# A helical minibinder against a ClpX-type ZB domain

A tryptophan sits on one helix of this target site, its broad indole ring offering a surface for other side chains to lean on. Around it lie aliphatic residues, several arginines and a few carboxylates. The target is a ClpX-type ZB domain-containing protein from Aurantimonadaceae, and the sequence used may represent just one domain of it.

Target sequence: MSDNPDWRVHLGRHWAEQFQGSPFSFAVGDGWADLLRTVFRRVDAVLDDDERGFFAWSDIKEKFGAVRMTHNGSDHVDAIVDWAEEASKRICDRCGREGRMHTDGGWCRVRCDVCVGL

Starting binder: SRYDEVIAQARWLLEQFDDPQTRAFLRVMLEMLIEMQARAEAGGGEDEEEEEEEELEFMADMLDDFEDELN

Structure prediction before any mutation:
Amino acid sequence: MSDNPDWRVHLGRHWAEQFQGSPFSFAVGDGWADLLRTVFRRVDAVLDDDERGFFAWSDIKEKFGAVRMTHNGSDHVDAIVDWAEEASKRICDRCGREGRMHTDGGWCRVRCDVCVGL
Amino acid sequence: SRYDEVIAQARWLLEQFDDPQTRAFLRVMLEMLIEMQARAEAGGGEDEEEEEEEELEFMADMLDDFEDELN
Repeated sequence: MSDNPDWRVHLGRHWAEQFQGSPFSFAVGDGWADLLRTVFRRVDAVLDDDERGFFAWSDIKEKFGAVRMTHNGSDHVDAIVDWAEEASKRICDRCGREGRMHTDGGWCRVRCDVCVGL
Repeated sequence: SRYDEVIAQARWLLEQFDDPQTRAFLRVMLEMLIEMQARAEAGGGEDEEEEEEEELEFMADMLDDFEDELN
């Protein structure tokens, strides 16, 4: 997933129902592509028929080093998002390998030892 | 215990995938499971146990998704 340069387009098309069919911007690094795919798959599994008609992501971005995903959904989706935020703190946002939070110079980002110098 | 079962599943799944991205993701999940088990063994209030059980089953469901990919 993360080594596909078009992964943002792929996820947006594959999970288009969760964006109400509109183009959507994923303001996160390439290393979190598989994380987002997992989130979209789990959300799809918990939405009931009524929710499918109205559910939408409003923003997907990096904030303070972790993923931030906002939505109009239920507490079931909140639980998935909370898990994703914690997982993102352990995944390099550049390459997708195991990483940790770095706070150099007031900037927060999650990087593996290889990517931290980039 | 249920933690032991889910952790064993995560360890087994690590042996089934060669893709570095998938393996890194599974190792993160395994690390989170081990931390959850340690918190549960340290003891907590009744409310914390219920939240941990829900989180554990959520992670088990995600591991089942990876297991389904093998088929």

All structures and binding effects described here are computed estimates that only experiments could confirm.

That tryptophan is the target's Trp83. The 71-residue binder approaches it with its second and third helices, bringing Phe25, Phe58, Met59 and Met62 against the ring. Helix 2 also reaches the target's Arg90 and the loop from Cys95 to Glu98, while acidic residues on helix 3 meet the target's Arg37, Arg41 and Arg42. Each mutant is built from, and compared with, the parent, meaning the leading design at that moment.

## The Arg97 loop and the Arg42 edge

What happens when A24G takes a methyl group off helix 2? Predicted binding is about the same, so the parent stays. Ala24 rests against the target's Arg97, whereas glycine only grazes the target's Glu98. The binder's Arg27 loses its hold on Glu98, but its Pro20, Val28 and Met62 find the target's Arg97, Ala87 and Thr38, respectively. The gains and losses may simply cancel.

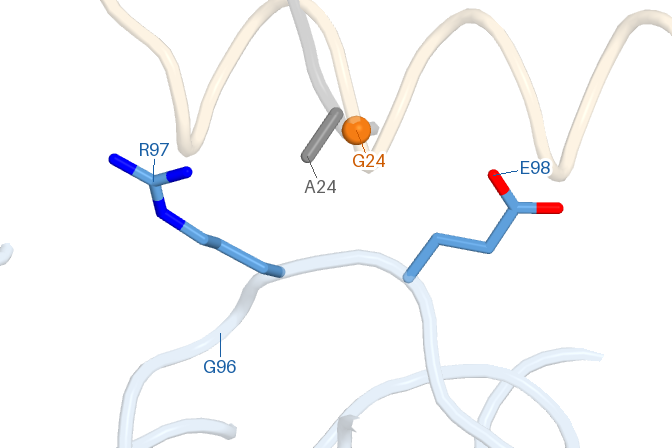
A24G beside the target's Gly96, Arg97 and Glu98, with the old side chain in gray, the new one in orange and target residues in blue. Here and below, any dashes link polar atoms that lie close in one sampled model; the text follows the consensus of the predictions, so the two can differ.

What about G45P+D61G, one swap in a loop and one in helix 3? This mutant is predicted to bind better and becomes the parent. Position 45 makes no lasting target contact with either residue. Asp61 gives up its salt bridge to the target's Arg42, and Gly61 hydrogen-bonds to that arginine through its backbone instead. The binder's Met32 also reaches the target's Trp83, and its Met62 reaches Thr38. Losing a side chain may let the helix settle closer, though proline could help by stiffening the loop, and the two effects cannot be separated.

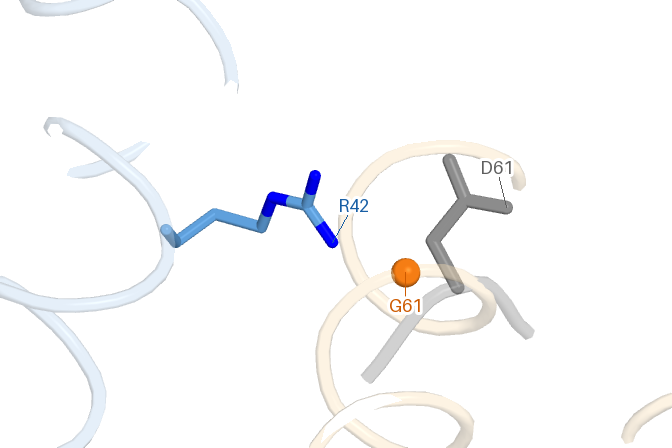
D61G beside the target's Arg42.

## Trp83 and its neighbors

How does M59Q, trading a thioether for an amide on helix 3, fare? Predicted binding is much stronger, and the swap is carried forward. Glutamine lies against the target's Trp83 just as methionine does, while the binder's Phe25 slips off that ring. These contacts do not explain so large a gain. One possibility is that the position is partly exposed, suiting a chain that can touch the indole while offering a polar tip to water.

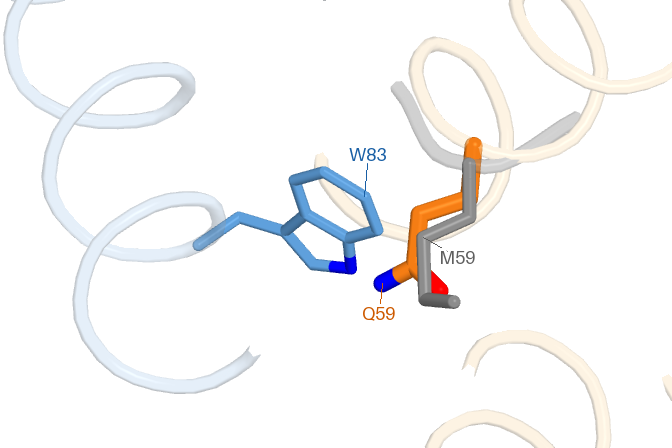
M59Q beside the target's Trp83.

Now consider F25L+E35Q+E69P, spread over both helices: which way does it go? It is predicted to bind far worse and is dropped. No reliable bound arrangement emerges, so only the parent's contacts can guide us. There, Phe25 covers the target's Leu35, Thr38 and Ile91, Glu35 pairs with the target's Arg90, and Glu69 with its Arg37. The mutant shrinks a hydrophobic group, removes complementary charges and puts proline in a helix. Any of these could contribute.

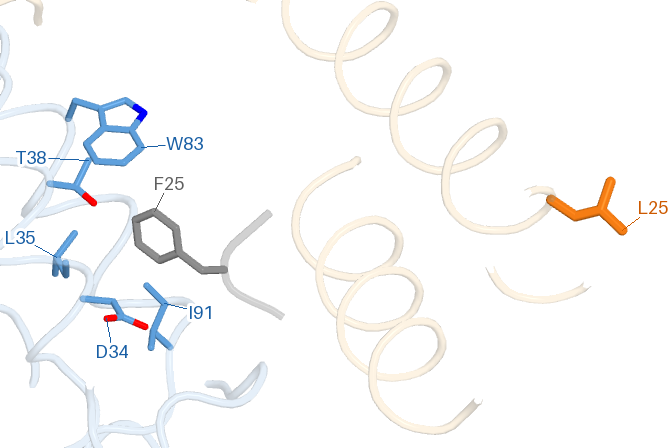
F25L, overlaid on the parent's pose, near the target's Asp34, Leu35, Thr38, Trp83 and Ile91.

What does D65L do on helix 3? Predicted binding becomes much weaker, and the parent is retained. Asp65 nestles against the target's Arg41, hydrogen-bonds to it through the backbone, and forms salt bridges with both Arg41 and Arg42. With leucine, the model cannot place the binder with any certainty. As this swap stands alone, it suggests that a hydrocarbon is a poor substitute for a carboxylate between these arginines.

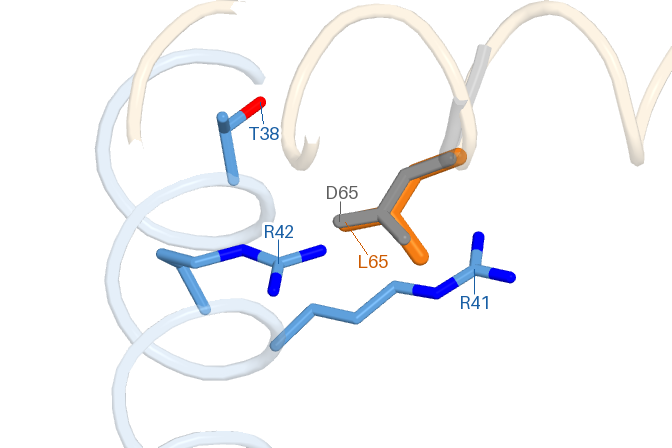
D65L, overlaid on the parent's pose, near the target's Thr38, Arg41 and Arg42.

And F58I, which replaces a ring on the same helix with a branched chain? The mutant is predicted to bind better and takes over as parent. Phe58 touches the target's Ala79, Ile80 and Trp83. Isoleucine keeps Ala79 and Ile80 but leaves the tryptophan, and the binder's Phe25 returns to it. A compact side chain may fit this small hydrophobic patch while letting its neighbors arrange themselves around the indole.

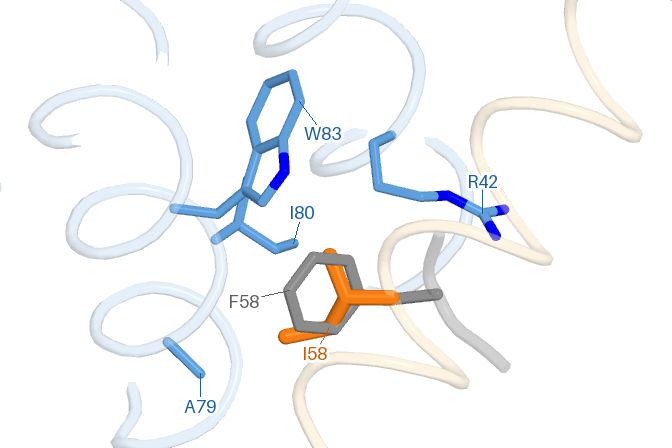
F58I among the target's Arg42, Ala79, Ile80 and Trp83.

What follows from Q21N+V28W+M62W, which shortens an amide and adds two indoles? Predicted binding is far weaker, so none of the swaps is kept. In the parent, Gln21 hydrogen-bonds to the target's Ser2 and Cys95 backbone, Val28 sits against its Arg90 and Ile91, and Met62 lies among its Thr38, Arg42 and Trp83. The mutant has no dependable docking position. Crowding by the tryptophans is plausible, but asparagine's shorter reach could matter too.

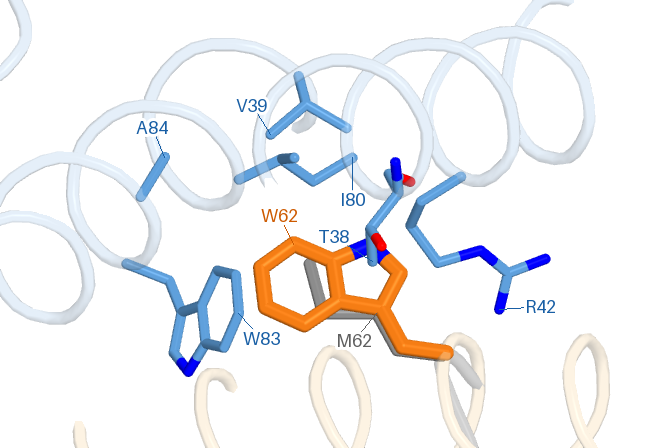
M62W, overlaid on the parent's pose, near the target's Thr38, Val39, Arg42, Ile80, Trp83 and Ala84.

Where does F25L+I34E+E55Y leave us? Predicted binding hardly changes, and the parent stands. Leu25 keeps only the target's Leu35 from the phenylalanine's wider patch. Tyr55 touches the target's Trp83, as Glu55 does, and adds Asp82, while the binder's position 34 stays clear of the interface. Elsewhere, Gln21 and Gly61 lose their hydrogen bonds to the target's Ser2 and Arg42. The tyrosine may offset these losses, but leucine at 25 is evidently tolerable in this company.

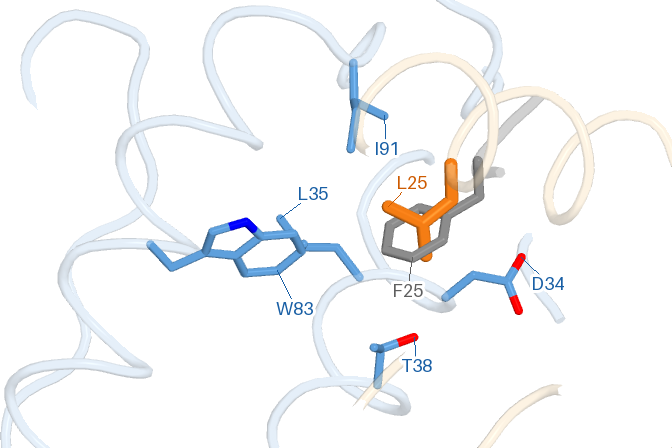
F25L near the target's Asp34, Leu35, Thr38, Trp83 and Ile91.

## The polar rim

Back on helix 2, what does A24Q bring? This mutant is predicted to bind much worse and is set aside. Glutamine still touches the target's Arg97, but the binder's Gln21 loses its hydrogen bonds to Ser2 and Cys95, and its Arg27 no longer lies against the target's Glu98. The binder's Glu31 also ends up near that like-charged residue. Since glycine is tolerated here, the likely problem is bulk that disturbs the fit against the loop.

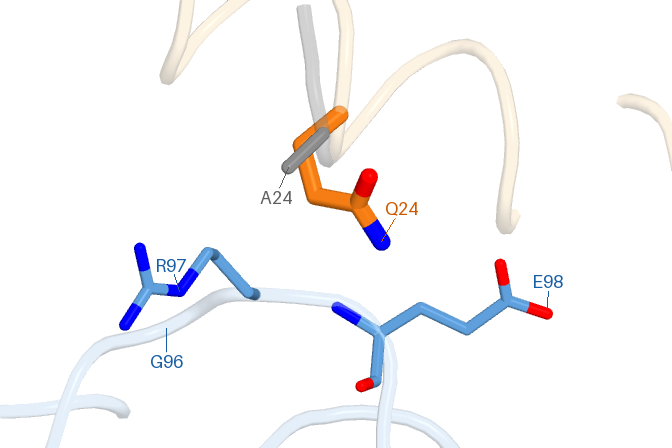
A24Q beside the target's Gly96, Arg97 and Glu98.

Suppose helix 3 receives E55Y+F66L: what then? Predicted binding is much weaker, and the pair is discarded. In the parent, Glu55 lies against the target's Trp83, and Phe66 merely brushes its Arg37 and Thr38. The mutant yields no trustworthy complex. Because Tyr55 has already appeared in a neutral mutant, suspicion leans toward Leu66, perhaps through the binder's own packing, although neither swap is tested alone.

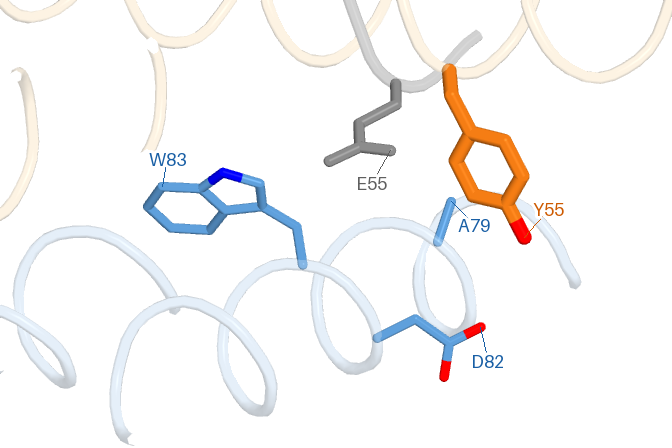
E55Y near the target's Ala79, Asp82 and Trp83.

How about E31S+D65E, removing one carboxylate and lengthening another? It is predicted to bind far worse, leaving the parent in place. Glu31 forms a salt bridge with the target's Arg90, which serine scarcely reaches. Glu65 preserves the aspartate's interactions with the target's Arg41 and Arg42 and leans on Arg42 as well, though the binder's Gly61 loses its hydrogen bond there. The missing charge at 31 looks the likelier cause, but that remains an inference.

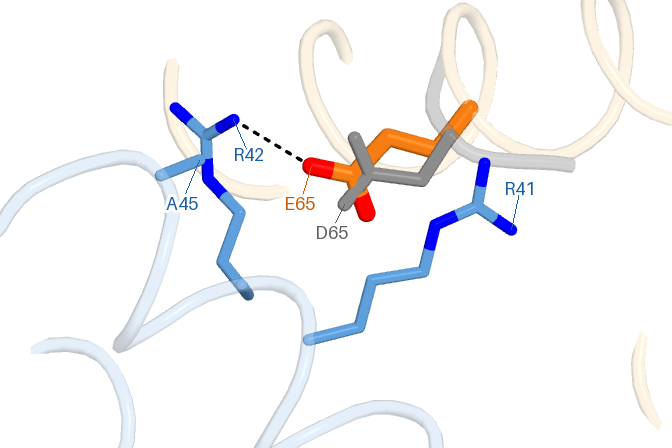
D65E near the target's Arg41, Arg42 and Ala45.

What comes of R27A+E31D+E35L, all along helix 2? Again predicted binding is far weaker, and the swaps go no further. The parent's Arg27 pairs with the target's Glu98, while its Glu31 and Glu35 both pair with the target's Arg90. The mutant's placement is too uncertain to read. Alanine and leucine cannot form salt bridges, and aspartate may be too short, so the combination probably strips this edge of its charge complementarity.

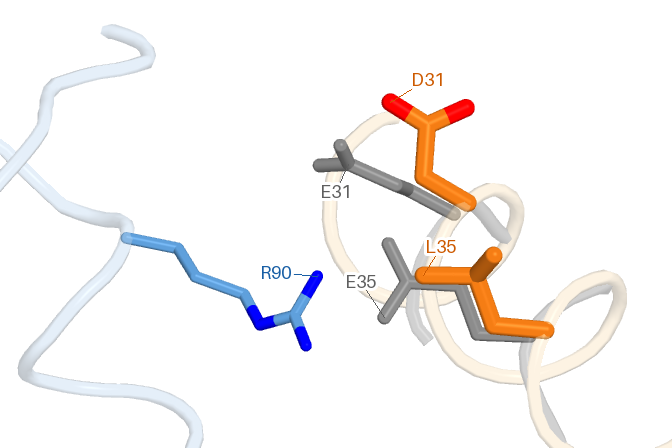
E35L and E31D, overlaid on the parent's pose, beside the target's Arg90.

Does Q37R, adding a positive charge farther along helix 2, make a difference? Predicted binding is essentially unchanged, and the parent remains. Neither glutamine nor arginine at the binder's position 37 holds a contact with the target, which fits the lack of effect.

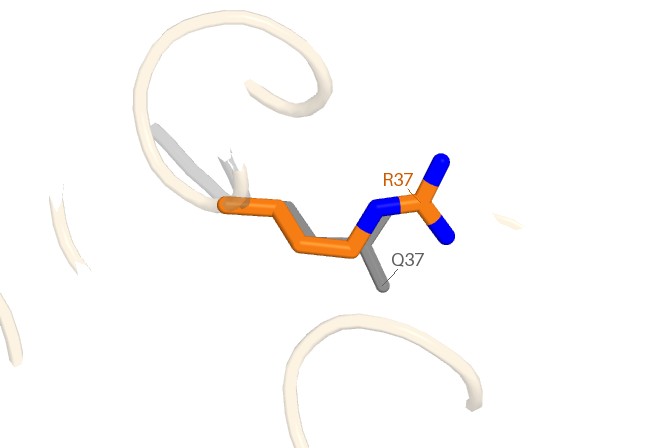
Q37R, with no target residue near enough to be drawn.

## Along both helices

What is the effect of P20Y+Q59V+D65N? The mutant is predicted to bind worse and is not adopted. Pro20 only skims the target's Arg97, whereas tyrosine lies across Ile91, Arg97 and Glu98 and hydrogen-bonds to the Arg90 backbone. The binder changes position, and its Gln21 trades the target's Ser2 and Cys95 for Gly31, Asp34 and Leu35. Val59 still touches the target's Trp83 but lacks a polar tip, and Asn65 makes a hydrogen bond to the target's Arg42 in place of a salt bridge. The new contacts apparently fail to repay what is lost.

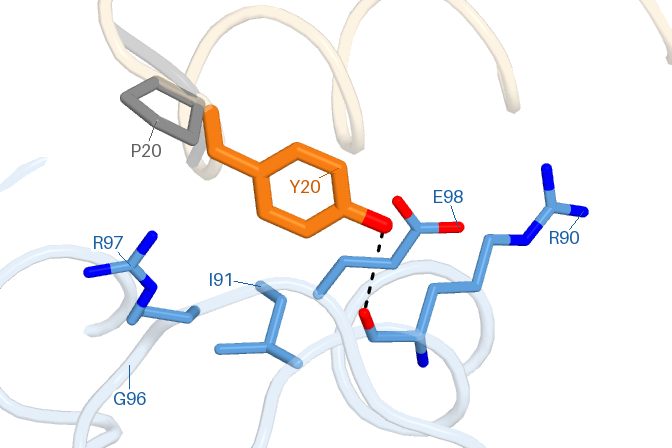
P20Y, with the parent overlaid on the mutant's pose, near the target's Arg90, Ile91, Gly96, Arg97 and Glu98.

What happens when three familiar swaps meet in A24G+F25L+D65E? Predicted binding is stronger, and this mutant becomes the parent. Gly24 leaves alanine's contact with the target's Arg97 and just grazes that loop. Leu25 keeps the target's Leu35, Thr38 and Trp83 but releases Ile91. Glu65 now forms salt bridges with the target's Arg41 as well as Arg42. The binder's Gln21 gains a hydrogen bond to the target's Asp30 backbone, and its Thr22 one to Asp34, while its Arg27 loses the Glu98 salt bridge and its Met32 leaves Trp83. Smaller side chains may let helix 2 reseat itself, but no single swap can claim the gain.

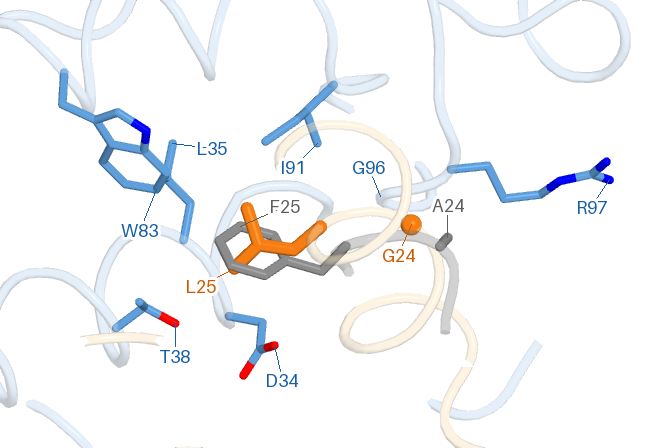
F25L and A24G near the target's Asp34, Leu35, Thr38, Trp83, Ile91, Gly96 and Arg97.

And L63M, exchanging one hydrophobic residue for another in helix 3? It is predicted to bind far worse, so leucine stays. Leu63 has no persistent target contact, yet with methionine the model finds no convincing way to seat the binder. Interface contacts cannot explain this; leucine may support the binder's own fold.

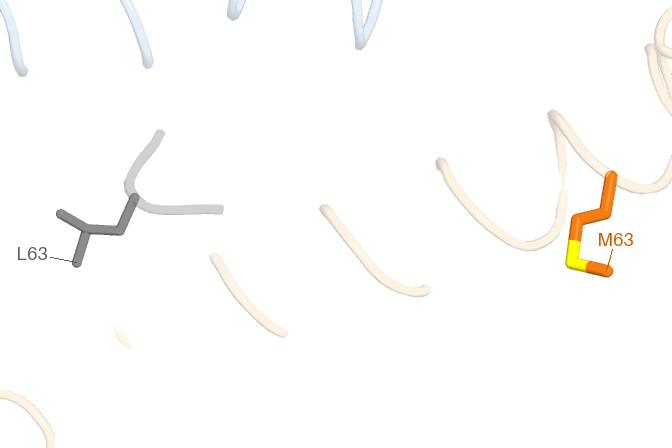
L63M, overlaid on the parent's pose, with no target residue near enough to be drawn.

## The whole interface

The best design carries A24G+F25L+G45P+F58I+M59Q+D61G+D65E. Its predicted binding is far stronger than that of the starting binder, and its interface is modelled with confidence.

Final binder: SRYDEVIAQARWLLEQFDDPQTRGLLRVMLEMLIEMQARAEAGGPEDEEEEEEEELEIQAGMLDEFEDELN

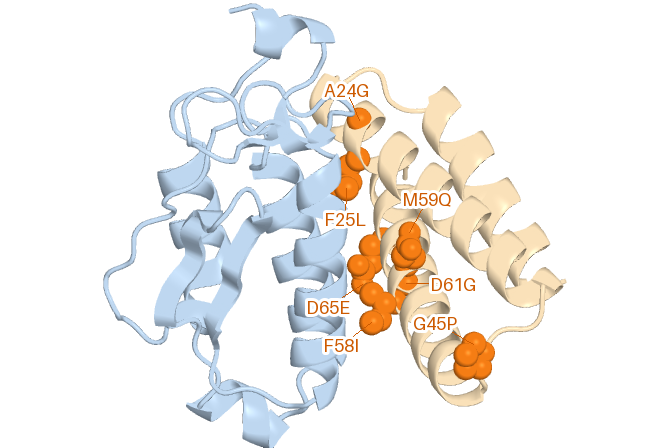
The final complex, with the target in pale blue, the binder in pale orange and side chains that differ from the start as orange spheres.

So what does this target want? At the center, the predictions favor moderately sized side chains: the binder's Leu25, Met29 and Met62 around the target's Trp83, a glutamine at 59 alongside the ring, and a compact Ile58 against the target's Ala79 and Ile80. The binder's Val28 and Met32 extend this surface toward the target's Ala87 and Arg90, and its Gln21 and Thr22 supply hydrogen bonds around the target's Asp34.

At the rim, the predictions favor carboxylates facing arginines: the binder's Glu31 and Glu35 for the target's Arg90, Glu65 for its Arg41 and Arg42, and Glu69 for its Arg37 and Arg41. They also favor a small residue at binder position 24, and glycine suits 61 in the combination tried. The clearest things to avoid are bulk at 24, a hydrophobic residue at 65 and methionine in place of Leu63. With less certainty, since these swaps come only in groups, the predictions also argue against tryptophans at 28 and 62 and against removing the acids that face the target's Arg90.